Designing a nanobody against a DUF6894 domain

The target is a DUF6894 domain-containing protein from Rhizobium radiobacter: MPRYFFHVRDAEGLSVDTEGAMLSDDERACIEAVQAAREMLAEKILKNEVVDGAEFEVVRGDGVLVAKIPLKSVVRFE

The starting nanobody binder, numbered sequentially like the target: QVQLQESGGGLVQAGGSLRLSCAVSGSFAFLLYLDWYRQAPGKQRELVASLDVLGETEYADSVKGRFTITRDNAKNTVYLQMNSLKPEDTAVYYCHADSIWLYEDEDEAEYWGQGTQVTVSS

All structures and binding outcomes here are computed predictions, not measurements.

We begin with the binder mutant Phe28Gly/Tyr33Phe/Val53Ala. Phe28 has no steady contact. Tyr33, in CDR1, hydrogen-bonds to target Arg38 and the Val74 backbone and packs on Arg76; Val53, in CDR2, rests against target Ile31. The computed verdict is strongly beneficial, and all three edits carry forward. Phe33 packs on target Val74 and Arg76, while Ala53 only grazes Ile31. Binder Leu32 gains target Val74, Leu54 gains Val34, and Tyr103 forms a backbone hydrogen bond with Val66. The binder may seat better, though no single edit can take the credit.

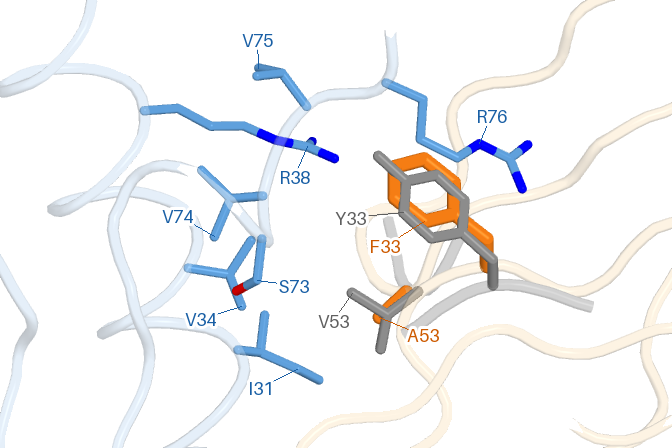
Tyr33Phe and Val53Ala near target Ile31, Val74 and Arg76, with old side chains gray, new ones orange and target residues blue. Only one of the repeated predictions is pictured each time, with dashes for its possible hydrogen bonds; only those that persist from model to model count as bonds in the text.

Next is Phe30Val/Asp35Asn/Asp98Gly/Leu102Ile. Phe30 covers target Glu27, Cys30 and Ile31, both aspartates form salt bridges with target Arg76, and Leu102 contacts target Val66 and Ala67. When these edits enter the best design so far, predicted binding declines sharply. No reliable pose emerges. Removing the charges that complement Arg76 is a plausible cause.

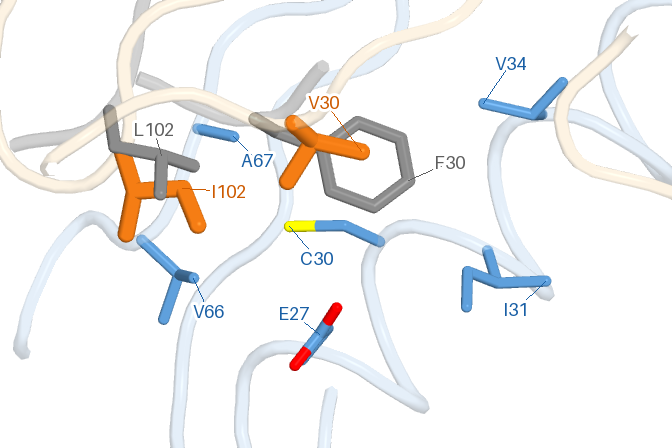
Phe30Val and Leu102Ile beside target Cys30, Ile31 and Val66.

In Leu32Arg/Ser50Ile/Ile100Phe/Tyr103Phe, Leu32 starts against target Val34 and Val74, Ser50 hydrogen-bonds to target Arg76, and Ile100 touches target Ile69. Tyr103, in CDR3, hydrogen-bonds to target Asp26 and packs on Val64 and Val66. Affinity is estimated to be far below that of the best design so far. The pose is uncertain, but two hydroxyls are gone and arginine probably suits the nonpolar valines poorly.

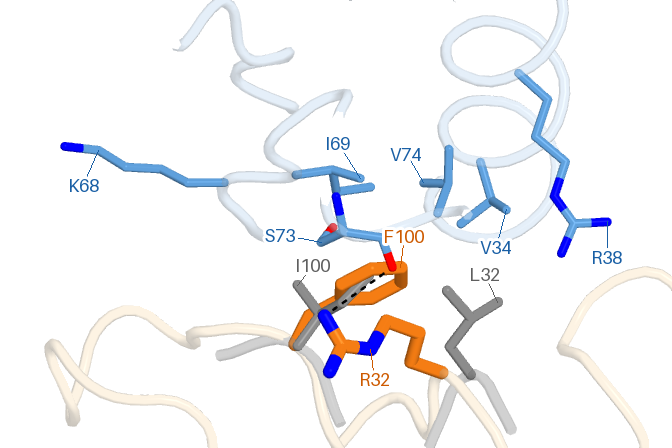
Ile100Phe and Leu32Arg near target Val34, Ile69 and Val74.

Leu32Phe/Phe33Val/Glu104Tyr changes the leucine on target Val34 and Val74, the ring on target Val74 and Arg76, and a glutamate lying against target Leu65. The calculations predict much weaker binding. With no dependable pose, we can only suspect that neighboring binder positions 32 and 33 need particular shapes.

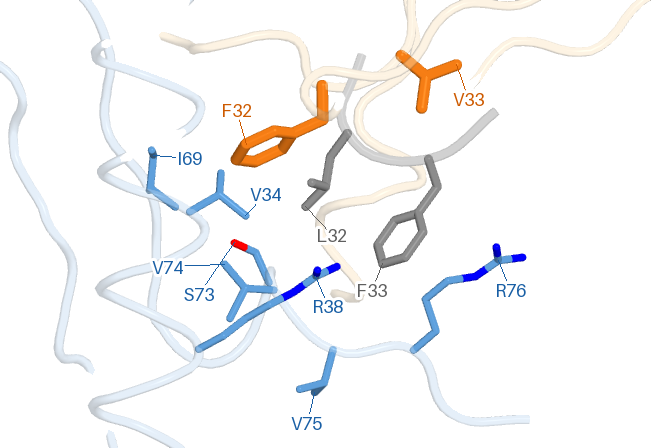
Leu32Phe and Phe33Val near target Val34, Val74 and Arg76.

Consider Leu54Met/Ile100Thr/Tyr103Pro. Leu54 lies on the target helix at Ile31, Val34 and Gln35, Ile100 meets target Ile69, and Tyr103 binds target Asp26, Val64 and Val66. We would expect much weaker binding than for the best design so far. Met54 keeps the helix contacts and adds target Arg38, but Thr100 only brushes the target and Pro103 loses steady contact. Proline has neither a hydroxyl nor a backbone NH, which may explain much of the loss.

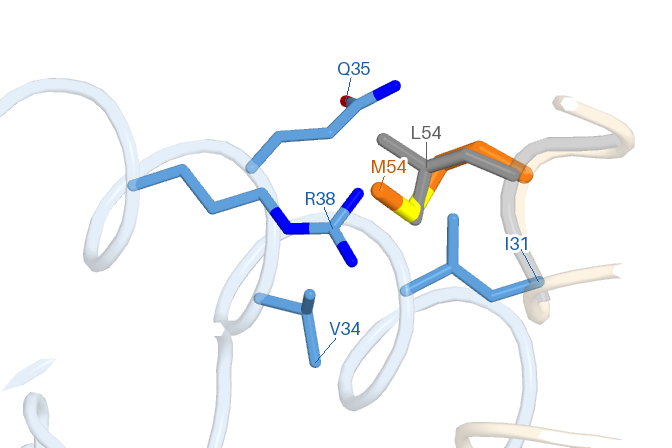
Leu54Met beside target Ile31, Val34, Gln35 and Arg38.

Phe30Trp/Asp35Asn/Leu102Asn/Tyr103Asp alters the ring on target Glu27, Cys30 and Ile31, a salt bridge to target Arg76, and the CDR3 pair on target Val66. The modelled verdict is strongly detrimental, with no trustworthy pose. Polar side chains probably cover valine poorly, and binder Asp103 could repel target Asp26.

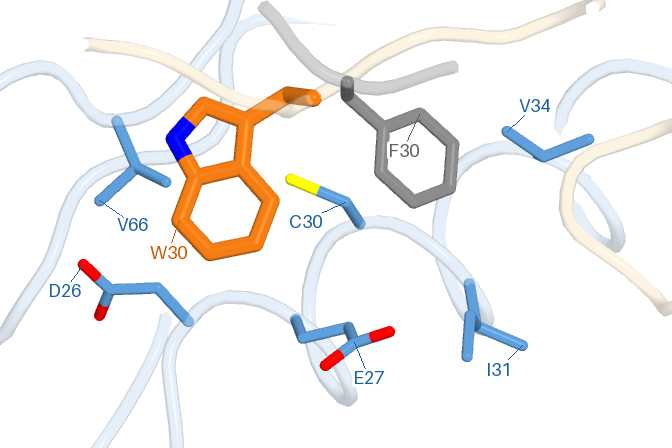
Phe30Trp near target Glu27, Cys30 and Ile31.

Now take Phe33Ser/Ala53Phe/His96Trp/Ile100Asn. Phe33 packs on target Val74 and Arg76 and Ile100 on target Ile69, while Ala53 and His96 just graze target Ile31 and Arg76, respectively. With these edits, predicted binding falls steeply. The binder cannot be placed confidently; it may lose nonpolar packing while gaining rings where there is little room.

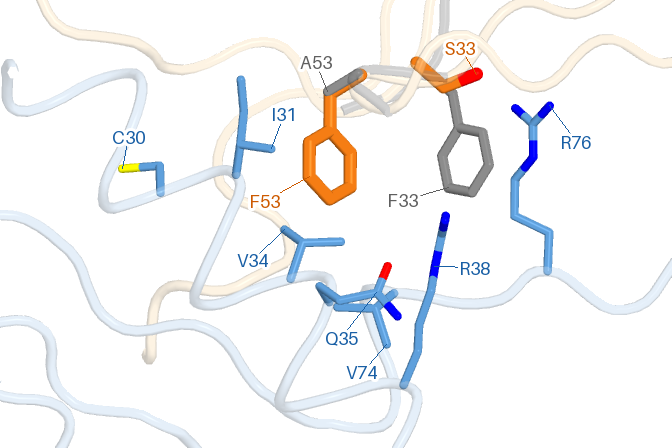
Phe33Ser and Ala53Phe near target Ile31, Val74 and Arg76, with the mutant laid onto the earlier design's pose.

Leu32Ser/Phe33Val/Leu54Val/Leu102Val shortens side chains that together cover target Ile31, Val34, Gln35, Val66, Ala67, Val74 and Arg76. Estimated affinity is much lower than that of the best design so far. No convincing pose is found, perhaps because shorter side chains leave gaps across this largely nonpolar surface.

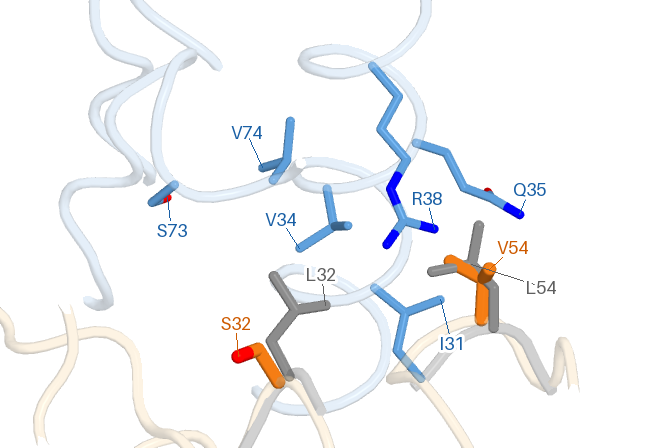
Leu54Val and Leu32Ser near target Ile31, Val34 and Val74.

Asp105Glu lengthens a CDR3 residue that has no steady target contact. The edit is predicted to strengthen binding and joins the best design so far. Glu105 makes no steady contact either, so the contacts do not explain the gain.

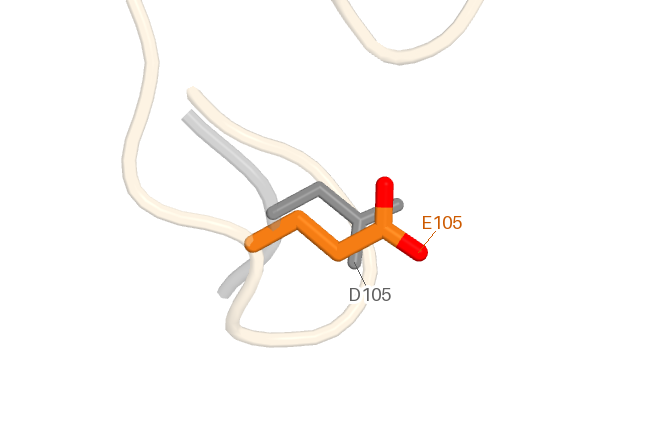
Asp105Glu, with no target residue close enough to draw.

Phe30Val/Leu32Tyr/Leu54Phe/Tyr103Phe changes three residues gathered around target Val34, plus the tyrosine hydrogen-bonded to target Asp26. We would expect this mutant to bind far more weakly. Its pose is unresolved. Rings replacing leucines may crowd the helix, and binder Phe103 lacks the hydroxyl to offer Asp26.

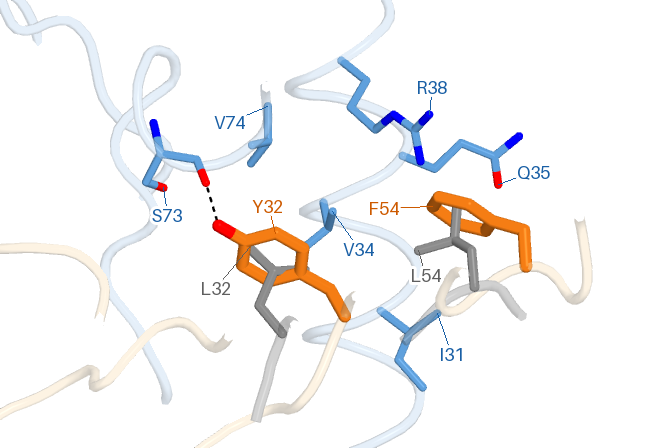
Leu54Phe and Leu32Tyr near target Ile31, Val34 and Val74.

In Leu32Trp/Ser50Gln/Ile100Leu/Tyr103Met, the old residues touch, in order, target Val34 and Val74; Arg76; Ile69; and Asp26, Val64 and Val66. The predicted effect is severely detrimental, and no credible pose results. Tryptophan may be too bulky, and methionine cannot reproduce tyrosine's hydrogen bond.

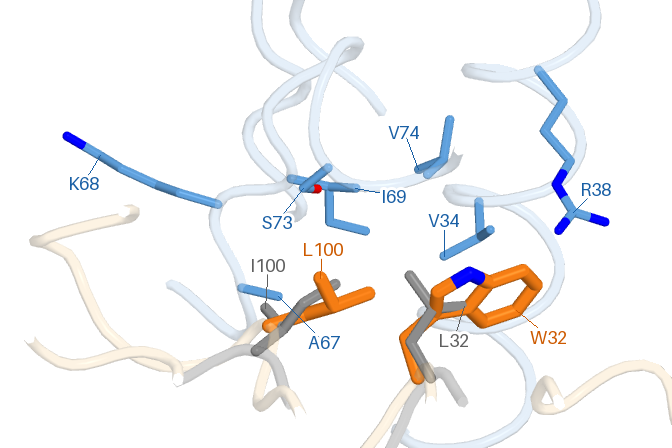
Leu32Trp and Ile100Leu near target Val34, Ile69 and Val74.

Leu32Thr/Leu54Glu/Leu102Phe replaces both leucines on target Val34 and another that now only skims target Cys30, Val66 and Ala67. Once these edits are introduced, computed binding drops greatly. The placement is uncertain, but a charge against target Ile31 and Val34 is likely to be costly.

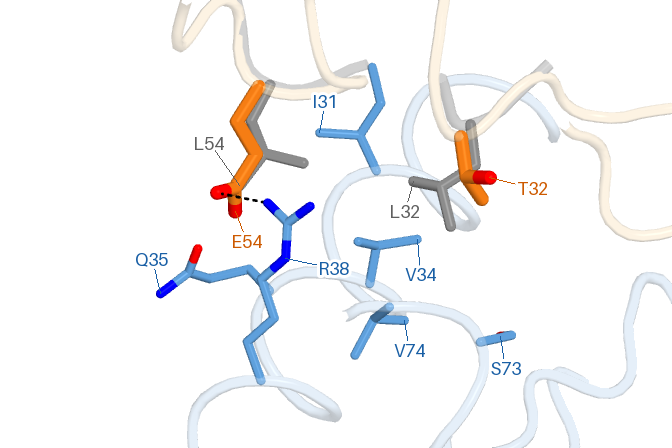
Leu54Glu and Leu32Thr near target Ile31, Val34 and Gln35.

Gly28Ser/Ser99Ile/Asp107Gly/Ala109Glu changes CDR1 and CDR3 residues without steady target contacts. Affinity is estimated to be higher, and this becomes the best design so far. The new residues also lack steady contacts. However, binder framework residue Arg71 gains a salt bridge to target Glu27, Leu102 settles on target Val66, and Leu32 trades target Val74 for Ser73, while Ile100 leaves target Ile69. The edits may work indirectly, through loop shape.

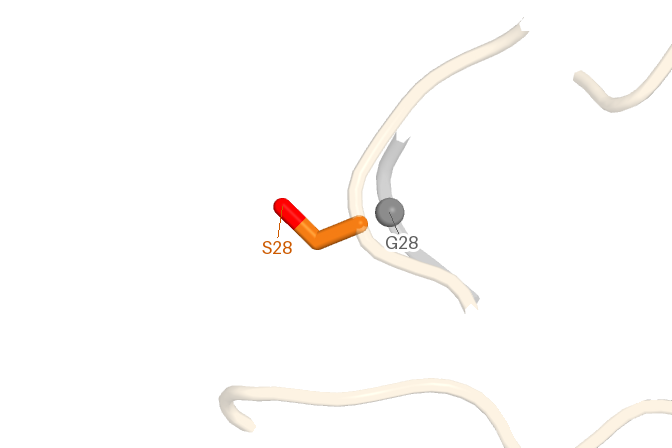
Gly28Ser, with no target residue near enough to show.

Leu32Phe alone enlarges the residue now against target Val34 and Ser73. It is predicted to weaken binding greatly. Phe32 adds target Arg38 and Val74, and binder Ile100 regains target Ile69, but binder Phe33 loses Val74. The larger ring seems to displace its neighbor: touching more need not mean fitting better.

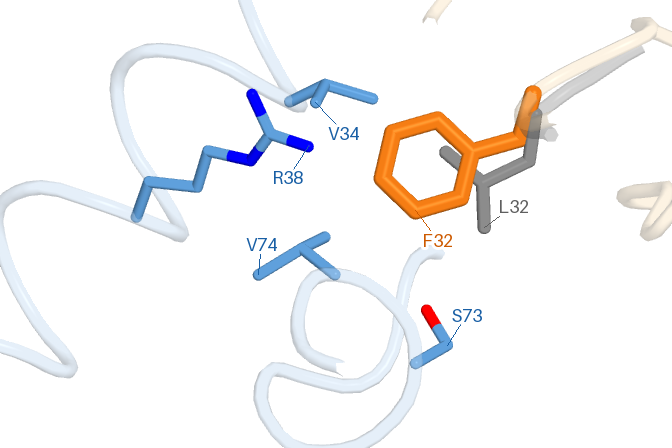
Leu32Phe among target Val34, Arg38, Ser73 and Val74.

In Ala29Ser/Ile99Val/Glu104Ser/Glu108Val, only Glu104 starts with a steady contact, on target Leu65. We would expect weaker binding than for the best design so far. Ser104 hardly reaches Leu65. Val108 gains target Pro70 and Ser73, Ile100 regains target Ile69, and Glu105 pairs with target Lys68, but the binder's Arg71 salt bridge and Leu102 packing disappear. The losses apparently outweigh the gains.

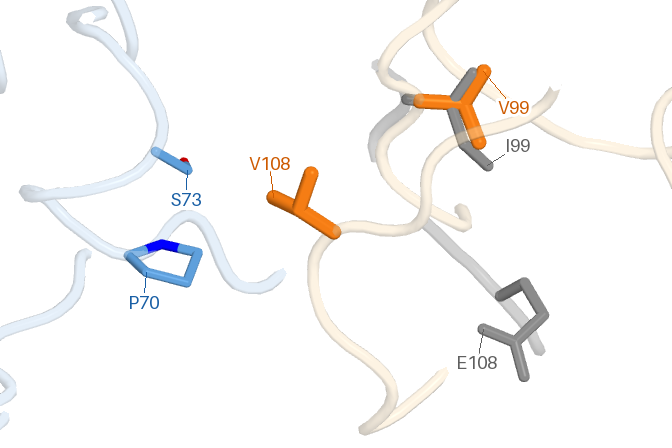
Glu108Val and Ile99Val with target Pro70 and Ser73, the old binder laid onto the new pose.

Phe33Tyr/Ser50Pro/Asp52Glu/Leu102Ile changes the ring on target Val74 and Arg76, the serine bonded to Arg76, the aspartate paired with target Arg38, and the leucine on target Val66. The computed verdict is strongly detrimental. Glu52 keeps its salt bridge and Tyr33 hydrogen-bonds to Arg38, but Tyr33 leaves Val74, Pro50 loses the hydrogen bond, and Ile102 loses steady contact. Binder Asp98 also releases Arg76, and Leu32 leaves target Ser73. Disruption around Arg76 is a likely contributor.

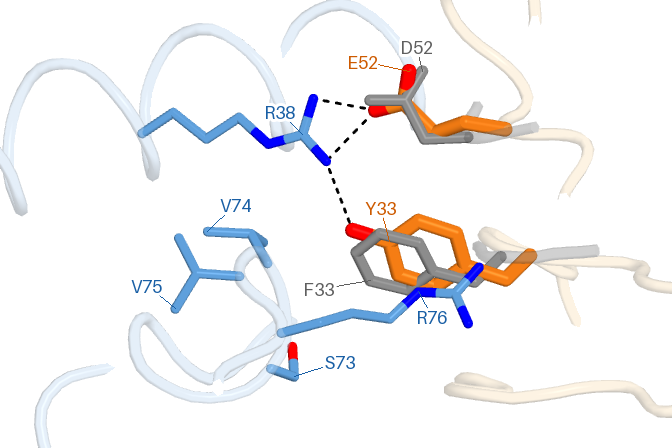
Phe33Tyr and Asp52Glu near target Arg38, Val74 and Arg76.

The overall best design, predicted to bind far better than the start and with a confidently modelled interface, is: QVQLQESGGGLVQAGGSLRLSCAVSGSSAFLLFLDWYRQAPGKQRELVASLDALGETEYADSVKGRFTITRDNAKNTVYLQMNSLKPEDTAVYYCHADIIWLYEEEGEEEYWGQGTQVTVSS

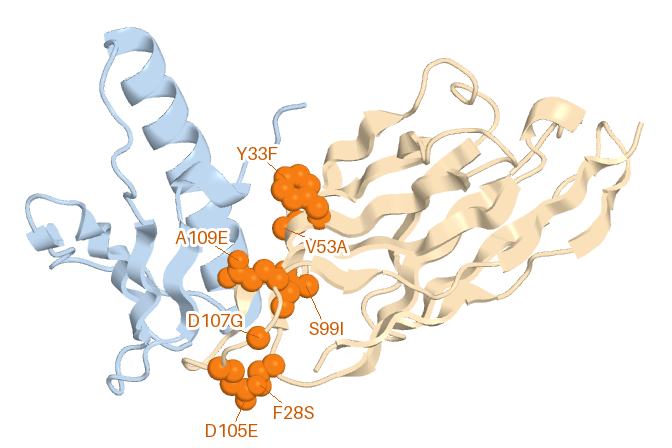
The final complex, target pale blue and binder pale orange, with side chains that differ from the start as orange spheres.

The predictions favor nonpolar packing supported by complementary charges. Binder Phe30, Leu32 and Leu54 cover the target helix around Ile31 and Val34, and Phe33 covers target Val74 and Arg76. That arginine takes acidic Asp35 and Asp98 and the hydroxyl of Ser50, while target Arg38 pairs with Asp52 and target Glu27 with Arg71. Along target Val64 to Val66, the favored design places Leu102, Glu104 and Tyr103, which supplies a ring, a backbone hydrogen bond and a hydroxyl for target Asp26.

The clearest thing to avoid is phenylalanine at binder position 32. Shrinking the nonpolar side chains, making them polar, removing Arg76's partners or replacing Tyr103 also appears unfavorable, though only from combined edits. The predictions favor keeping these contacts and exploring loop positions that do not themselves touch the target.